# Sequence changes in a minibinder against a cupin-domain protein

The most distinctive feature of this site was a glutamate on a β-strand, an acid set among tryptophan, phenylalanine and valine side chains with a lysine close by. A binder therefore had to cover a greasy surface while also satisfying buried charge. The target was the (S)-ureidoglycine aminohydrolase cupin domain-containing protein from Pseudomonadota, and the binder was a 65-residue minibinder. Every structure and binding effect described here was computed; none was measured.

Target sequence: MKDQATAPAFVLFGQPEVEKVTKPTTERLVSGEAKEGVWLYCDDAQTGSKFGQWDCTEGRFRVTMEGYTEFCHILEGEAEITVLASGETRTVKAGDSFVMQAGLEMEWHVPRYIRKSFVVSSLV

Starting design: MSKNLSLEEKRKIKQEIKKELIKESKKELKELGIELTEYQLSVYYSYPGPVKFSKEVKEYLKSQQ

Modelled complex:
């Protein structure tokens, strides 16, 4: 009925675990399989924010931040992120936190596996 | 976008459009033999970004049924 329905006031990830949804990566894929899974724990229309977890298997794929900013905290594994404008590459690994601002264009390389928690917030 | 809409109103409209898109997509995909729940489709349209249901994507999804 309304997108103003209140999101739950408290959400503890994993208790209970929500259904992991495997998404096709096809149009962003550069090489490898890069099988993406998503656990969407909270979709809060009032703030325009979505909260959850994501994982990915080995592969290379493109990411463009179109109209949103994302916070990530890496739970397991690693990835190399290359910023396309500069060519600069940074490694992110378990324990790291970072932000991808709207407009950023990247290539991710997951050499084996990665899992993270995220908050993504729409600009509008 | 209308210049008279608040941010809250814009977000409300986007959510209503998404709900309608989910319902339409579920029906259309089911006609092709692809059964996805509303929750699965909400994820498809939410993160990392909306899925485009091209012929290649539909063929992939059929192979997973």
């Amino acid at each position: 009925m309304k997108d103003q329905a209140t999101a739950p006031a408290f959400v503890l990830f994993g208790q209970p675990e929500v259904e992991k949804v495997t998404k096709p990566t096809t149009e962003r894929l550069v090489s490898g399989e890069a099988k993406e899974g998503v656990w969407l724990y909270c979709d809060d229309a009032q703030t325009g924010s979505k909260f959850g977890q994501w994982d990915c298997t080995e592969g290379r794929f493109r990411v463009t931040m179109e109209g949103y900013t994302e916070f990530c905290h890496i739970l397991e594994g690693e990835a190399e992120i290359t910023v396309l404008a500069s060519g600069e590459t940074r490694t992110v690994k378990a324990g790291d936190s970072f932000v991808m601002q709207a407009g950023l264009e990247m290539e991710w390389h997951v050499p084996r596996y990665i899992r993270k928690s995220f908050v993504v917030s729409s600009l509008v | 976008m209308s210049k008279n809409l608040s941010l809250e109103e814009k977000r409300k409209i986007k959510q209503e459009i998404k709900k309608e898109l989910i319902k339409e997509s579920k029906k259309e995909l089911k006609e092709l033999g692809i059964e996805l729940t509303e929750y699965q489709l909400s994820v498809y349209y939410s993160y990392p970004g909306p899925v485009k249901f091209s012929k290649e994507v539909k063929e992939y999804l059929k192979s997973q049924q």

The glutamate was target E70. In the starting model, binder Y47, on a loop, hydrogen-bonded to E70 and K116 and lay against V38, W54, F118 and V120. Helix 2 of the binder covered target E19 to P24, helix 1 ran past D43 to T47 and V124, and helix 3 touched P24. Each mutant was compared with the best design so far, the current lead, which at first was the starting design.

## 1. E16R, K19V, S46Y

If E16R, K19V and S46Y were applied to the binder, binding was predicted to go down by a large margin, so the starting design stayed the current lead. S46, on helix 2, had touched only target K50. Y46 reached V38, K50, F118 and V120, while R16 and V19 on helix 1 made no steady contact. Elsewhere K18 lost its salt bridge with D43, and Y44 its backbone hydrogen bond to K23. The bulk of Y46 may have disturbed its surroundings, though the three changes were not separated.

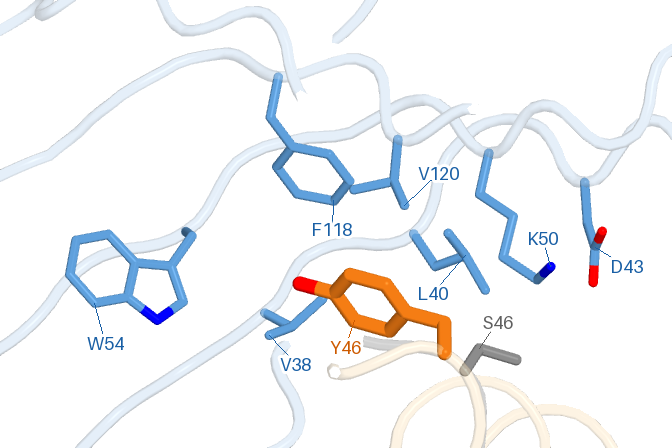
Close-up of S46Y, with the old side chain in gray, the new one in orange and target residues V38, L40, D43, K50, W54, F118 and V120 in blue. Here and below, any dashes link polar atoms that lie close in one sampled model; only those that persist from model to model count as bonds in the text.

## 2. K18Y, Y47L

The likely effect of K18Y with Y47L was that binding became weaker, and neither change was kept. K18, on helix 1, had formed a salt bridge with target D43; Y18 found no steady partner. L47 kept only slight contact with K23 and V38, losing the hydrogen bonds to E70 and K116. A plausible reason is that leucine, being nonpolar, could not answer the charged pair as tyrosine had.

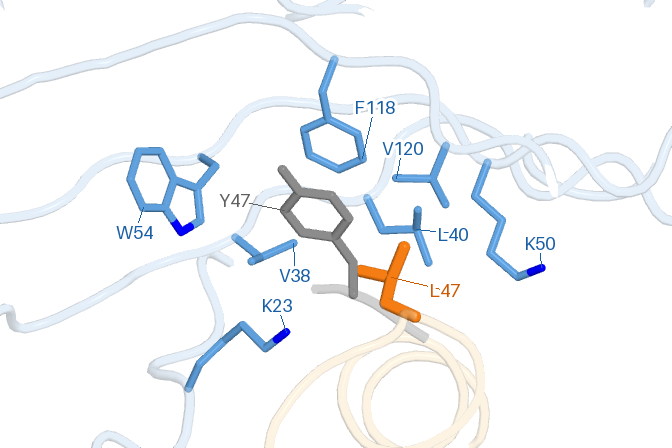
Close-up of Y47L, with target residues K23, V38, L40, K50, W54, F118 and V120.

## 3. K14D, Y60I

For K14D and Y60I together, the predicted direction of binding to the target was downward, and the starting design remained the current lead. The K14 side chain, on helix 1, had hydrogen-bonded to the backbone of V124 near the target's C-terminus; D14 was left with a glancing touch. On helix 3, Y60 had rested on P24, whereas I60 moved to T26 and L61 took up P24. The shorter aspartate probably reached less far, but the share of each change is unknown.

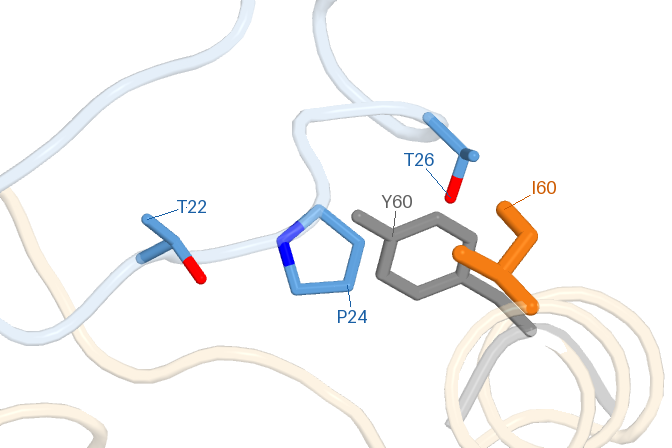
Close-up of Y60I, with target residues T22, P24 and T26.

## 4. R11S, Q15H, Y39G

The binder bearing R11S, Q15H and Y39G was predicted to underperform the current lead by far, and it was dropped. The R11 side chain had hydrogen-bonded to the backbone of Q46 and T47; S11 touched L123 instead. H15 lost the contact Q15 had made with A45. On helix 2, Y39 had lain against E19 and V21 and hydrogen-bonded to the backbone of E19 and L40, nearly all of which G39 gave up. The whole binder shifted, perhaps because glycine has no side chain to hold that edge.

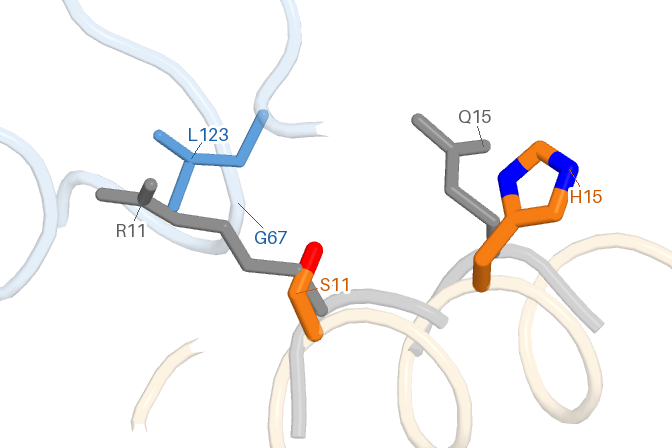
Close-up of R11S and Q15H, the old binder laid onto the new pose, with target residues G67 and L123.

## 5. K14M, V43I, S54K

Against the target, K14M, V43I and S54K made for a worse binder by prediction, and the starting design was retained. M14 made no steady contact where K14 had held V124. I43, on helix 2, touched the same V21, V38 and L40 as V43 had, and K54 lost a faint contact with E27. Y47 also lost its hydrogen bond to E70. Methionine's lack of charge at position 14 may have contributed, but the changes came together.

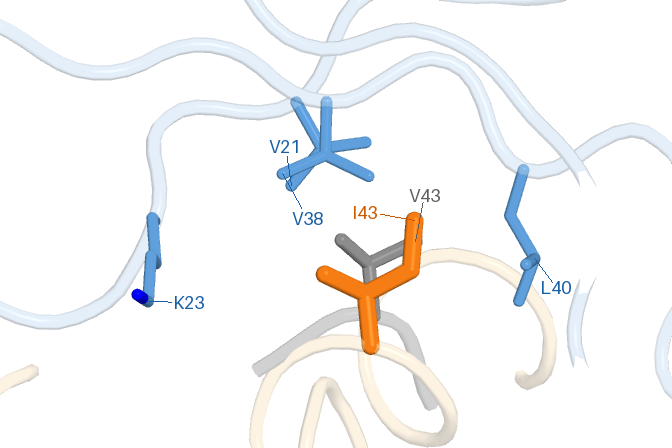
Close-up of V43I, with target residues V21, K23, V38 and L40.

## 6. K10W, Y39I, Y47M

If K10W, Y39I and Y47M were applied together, binding was predicted to go down sharply; none was carried forward. W10 lost K10's contact with V124. I39 still touched E19 but made no hydrogen bonds. M47 lay against L40, K50 and F118, without the bonds to E70 and K116, and the binder shifted. Methionine filled part of the greasy surface, yet its nonpolar side chain probably left the charged residues unanswered.

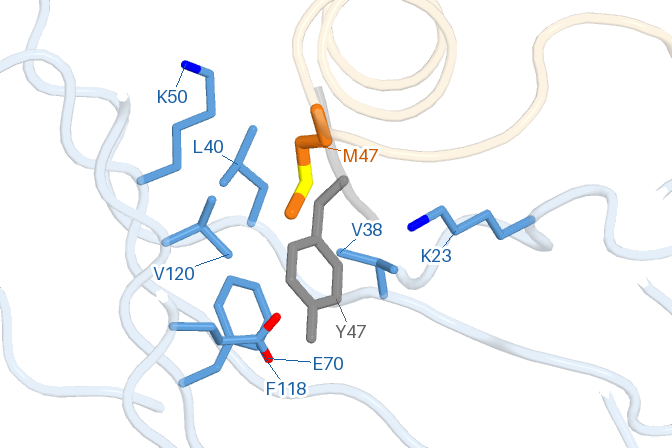
Close-up of Y47M, with target residues K23, V38, L40, K50, E70, F118 and V120.

## 7. Q15R, Y39Q, V43I

The likely effect of Q15R, Y39Q and V43I was that binding became much weaker, leaving the current lead unchanged. R15 kept contact with A45 and added a hydrogen bond to its backbone, and I43 again matched V43's contacts. Q39, however, only grazed E19. K18 lost D43 and came near K50, a like charge. Glutamine is polar but lacks tyrosine's aromatic ring, which may explain the poorer cover at position 39.

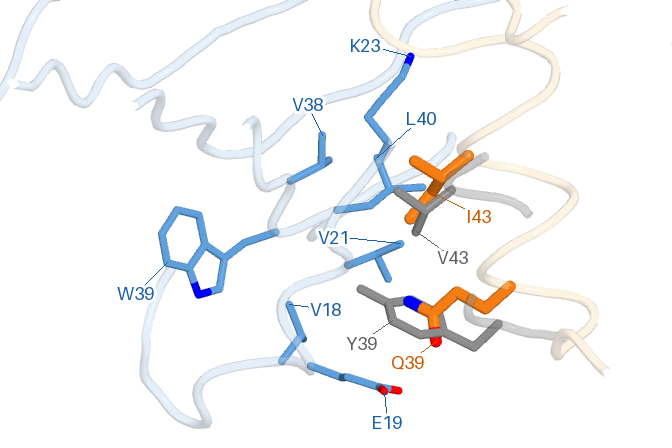
Close-up of V43I and Y39Q, with target residues V18, E19, V21, K23, V38, W39 and L40.

## 8. L7R, Y39A

For L7R with Y39A, predicted binding to the target moved downward, and strongly, so the starting design still led. L7, on helix 1, had covered V124; R7 made no steady contact. A39 kept E19 but lost V21 and both hydrogen bonds to the backbone. The binder shifted, and R11 lost its hold on T47. Alanine was probably too small to replace tyrosine, although L7R could also have contributed.

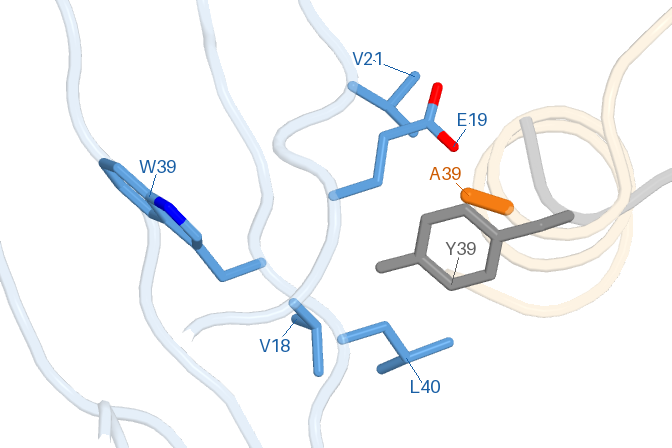
Close-up of Y39A, with target residues V18, E19, V21, W39 and L40.

## 9. L7E, Y47R

The binder bearing L7E and Y47R was predicted to fall far behind the current lead, and it was set aside. E7, like R7 before it, lost V124. R47 left the greasy strand residues, formed a salt bridge with target E36 and came close to K23, which carries the same charge. The binder shifted as well. A positive charge was probably a poor match for a surface rich in V38, W54 and F118, even with E70 nearby.

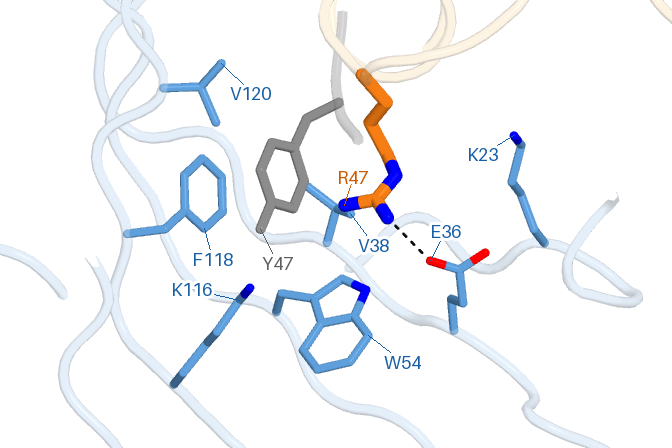
Close-up of Y47R, with target residues K23, E36, V38, W54, K116, F118 and V120.

## 10. K12H, K14I, V43G

Against the target, K12H, K14I and V43G made for a much worse binder by prediction, and the starting design was kept. K12 had made no steady contact, K14 had held V124, and V43 had covered V21, V38 and L40. The model of this mutant was too uncertain for its new contacts to be read, so they cannot explain the result or divide it among the three changes.

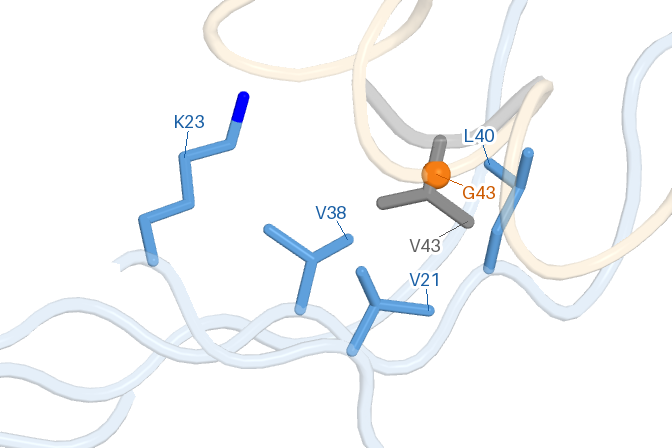
Close-up of V43G, with target residues V21, K23, V38 and L40.

## 11. R11Q, G49P

If R11Q and G49P were applied to the binder, binding was predicted to go up; both were carried forward in a new current lead. Q11 still touched T47 but lost R11's hydrogen bonds to the backbone of Q46 and T47. On the loop, P49 kept G49's backbone hydrogen bond to K23 and added contact with R28. Nearby, P48 gained Y68 and V120. The added bulk of proline may have helped cover the target, but the two changes were not tested apart.

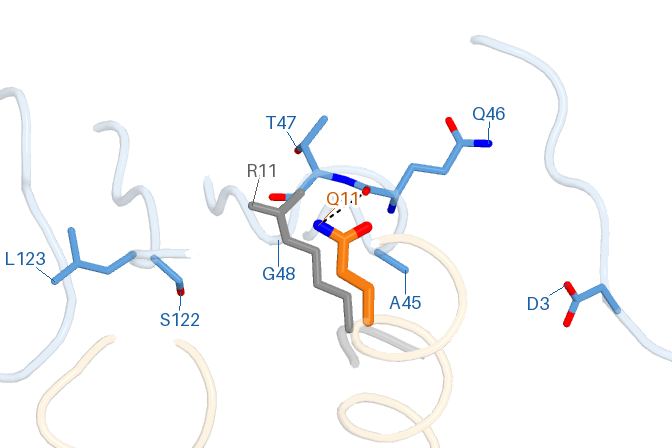
Close-up of R11Q, with target residues D3, A45, Q46, T47, G48, S122 and L123.

## 12. Q11R, S54P

The likely effect of Q11R with S54P was that binding became much weaker, so the lead with Q11 and P49 stood. R11 regained the hydrogen bonds to the backbone of Q46 and T47, so its own contacts do not explain the loss. P54 gave up the hydrogen bond S54 had made to E27. Farther off, P49 lost its backbone hydrogen bond to K23, and S46 lost D43. Proline's nonpolar side chain could not replace serine's bond to E27, which may be part of the cause.

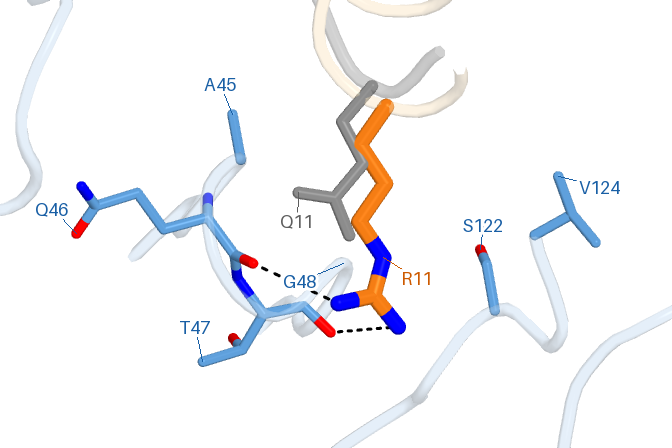
Close-up of Q11R, with target residues A45, Q46, T47, G48, S122 and V124.

## 13. P49N, Y60L

For P49N and Y60L, the predicted direction of binding was downward by a large step, and P49 and Y60 were retained. P49 had touched R28 and bonded through its backbone to K23, while Y60 had rested on P24. The placement of this mutant was too doubtful to show what N49 and L60 did, and the contacts offer no explanation.

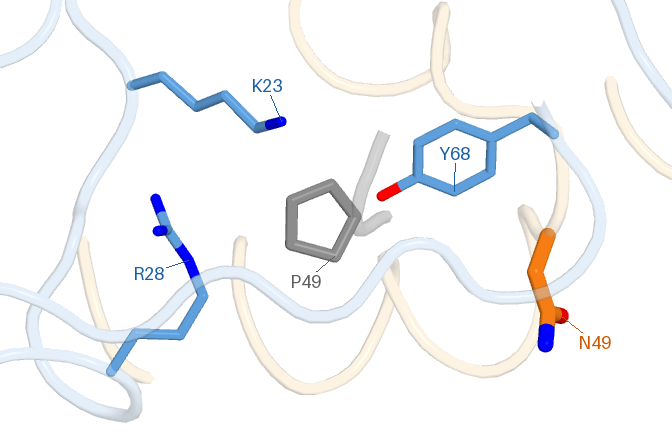
Close-up of P49N, the variant laid onto the earlier design's pose, with target residues K23, R28 and Y68.

## 14. K18N, Y47V

The binder bearing K18N and Y47V was predicted to underperform the current lead, which was left as it was. N18 lost the salt bridge with D43. V47 kept the backbone hydrogen bond to K23 and touched V38, L40 and F118, but lost W54, V120 and the hydrogen bonds to E70 and K116. Valine is smaller than tyrosine and nonpolar, which probably accounts for that lost contact.

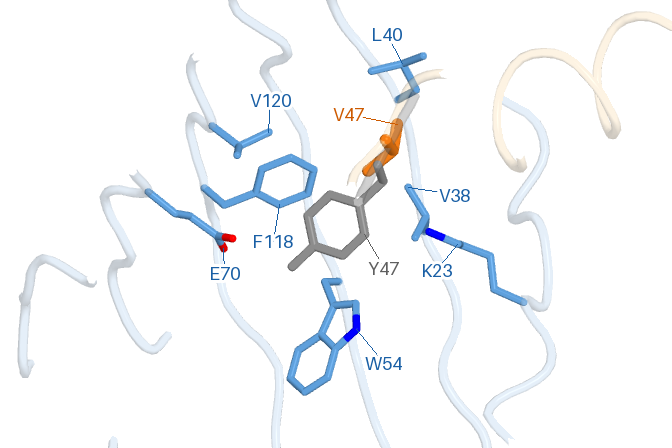
Close-up of Y47V, with target residues K23, V38, L40, W54, E70, F118 and V120.

## 15. P49L, V57M, L61F

Against the target, P49L, V57M and L61F made for a far worse binder by prediction, and none was kept. L49 touched Y68 but lost both R28 and the backbone hydrogen bond to K23. On helix 3, M57 held P24 but not E27, and F61 only brushed P24. P48 also lost V120. Leucine is greasy and bulky too, so those traits alone did not make it a substitute for P49; the changes remain unseparated.

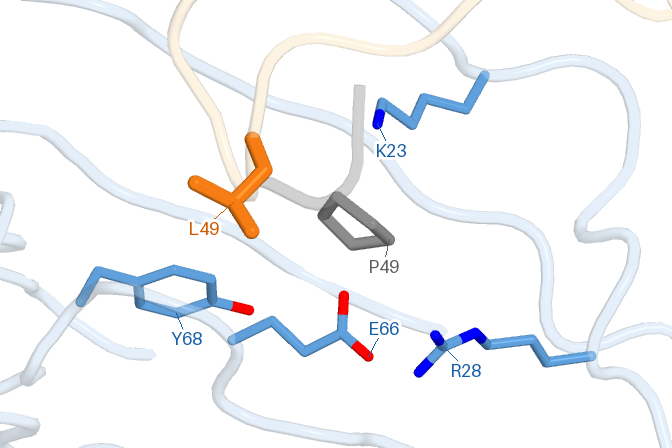
Close-up of P49L, with target residues K23, R28, E66 and Y68.

## 16. K19N, S42R, V43A

If K19N, S42R and V43A were applied to the binder, binding was predicted to go up, and all three joined Q11 and P49 in the current lead. N19 made no steady contact. S42, on helix 2, had been idle; R42 formed a salt bridge with D43 and touched M1 and L40. A43 kept V21 but gave up V38 and L40, while Y39 gained V18 and L40. The opposite charges of R42 and D43 offer a likely reason, though V43A and K19N may also have mattered.

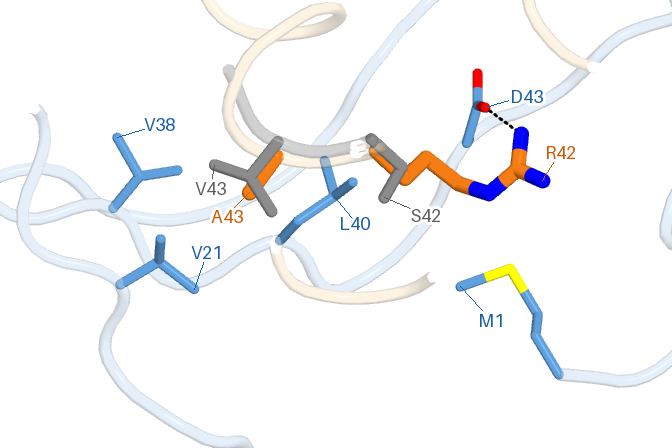
Close-up of V43A and S42R, with target residues M1, V21, V38, L40 and D43.

## The final design and what the target favors

The last lead was the best overall, predicted to bind far better than the starting design. It carried R11Q, K19N, S42R, V43A and G49P.

Final design: MSKNLSLEEKQKIKQEIKNELIKESKKELKELGIELTEYQLRAYYSYPPPVKFSKEVKEYLKSQQ

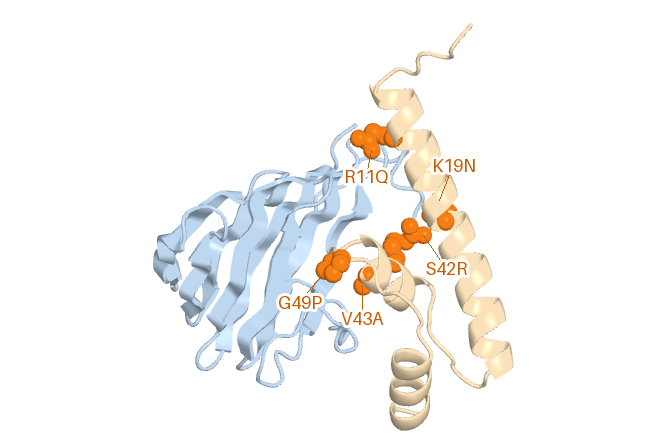
The whole final complex, target in pale blue and binder in pale orange, with the side chains that differ from the start as orange spheres.

The predictions favor a tyrosine at position 47, able to cover V38, W54, F118 and V120 while hydrogen-bonding to E70 and K116. Leucine, methionine, valine and arginine all appeared in weaker mutants, always beside other changes. Tyrosine is likewise favored at position 39, against E19, V21 and L40; glycine, isoleucine, glutamine and alanine all came with large predicted losses, again in combination.

Near D43, positive charge looks useful. K18 and R42 both paired with it in the final model, and the mutants that replaced K18 were predicted to be weaker, though each also altered Y47. At position 43, small alanine was tolerated in the best design, while isoleucine and glycine appeared only in losing sets.

On the loop, P49 is favored over asparagine and leucine, and its contacts with K23 and R28 are worth keeping. Glutamine at position 11 accompanied a gain and arginine's return a loss, but neither was isolated. Along the edges, the safer choices are a greasy L7 facing V124, a lysine at 14 near the target's C-terminus, and Y60 against P24. The predictions advise against stripping the polar reach from position 47 or the aromatic ring from position 39.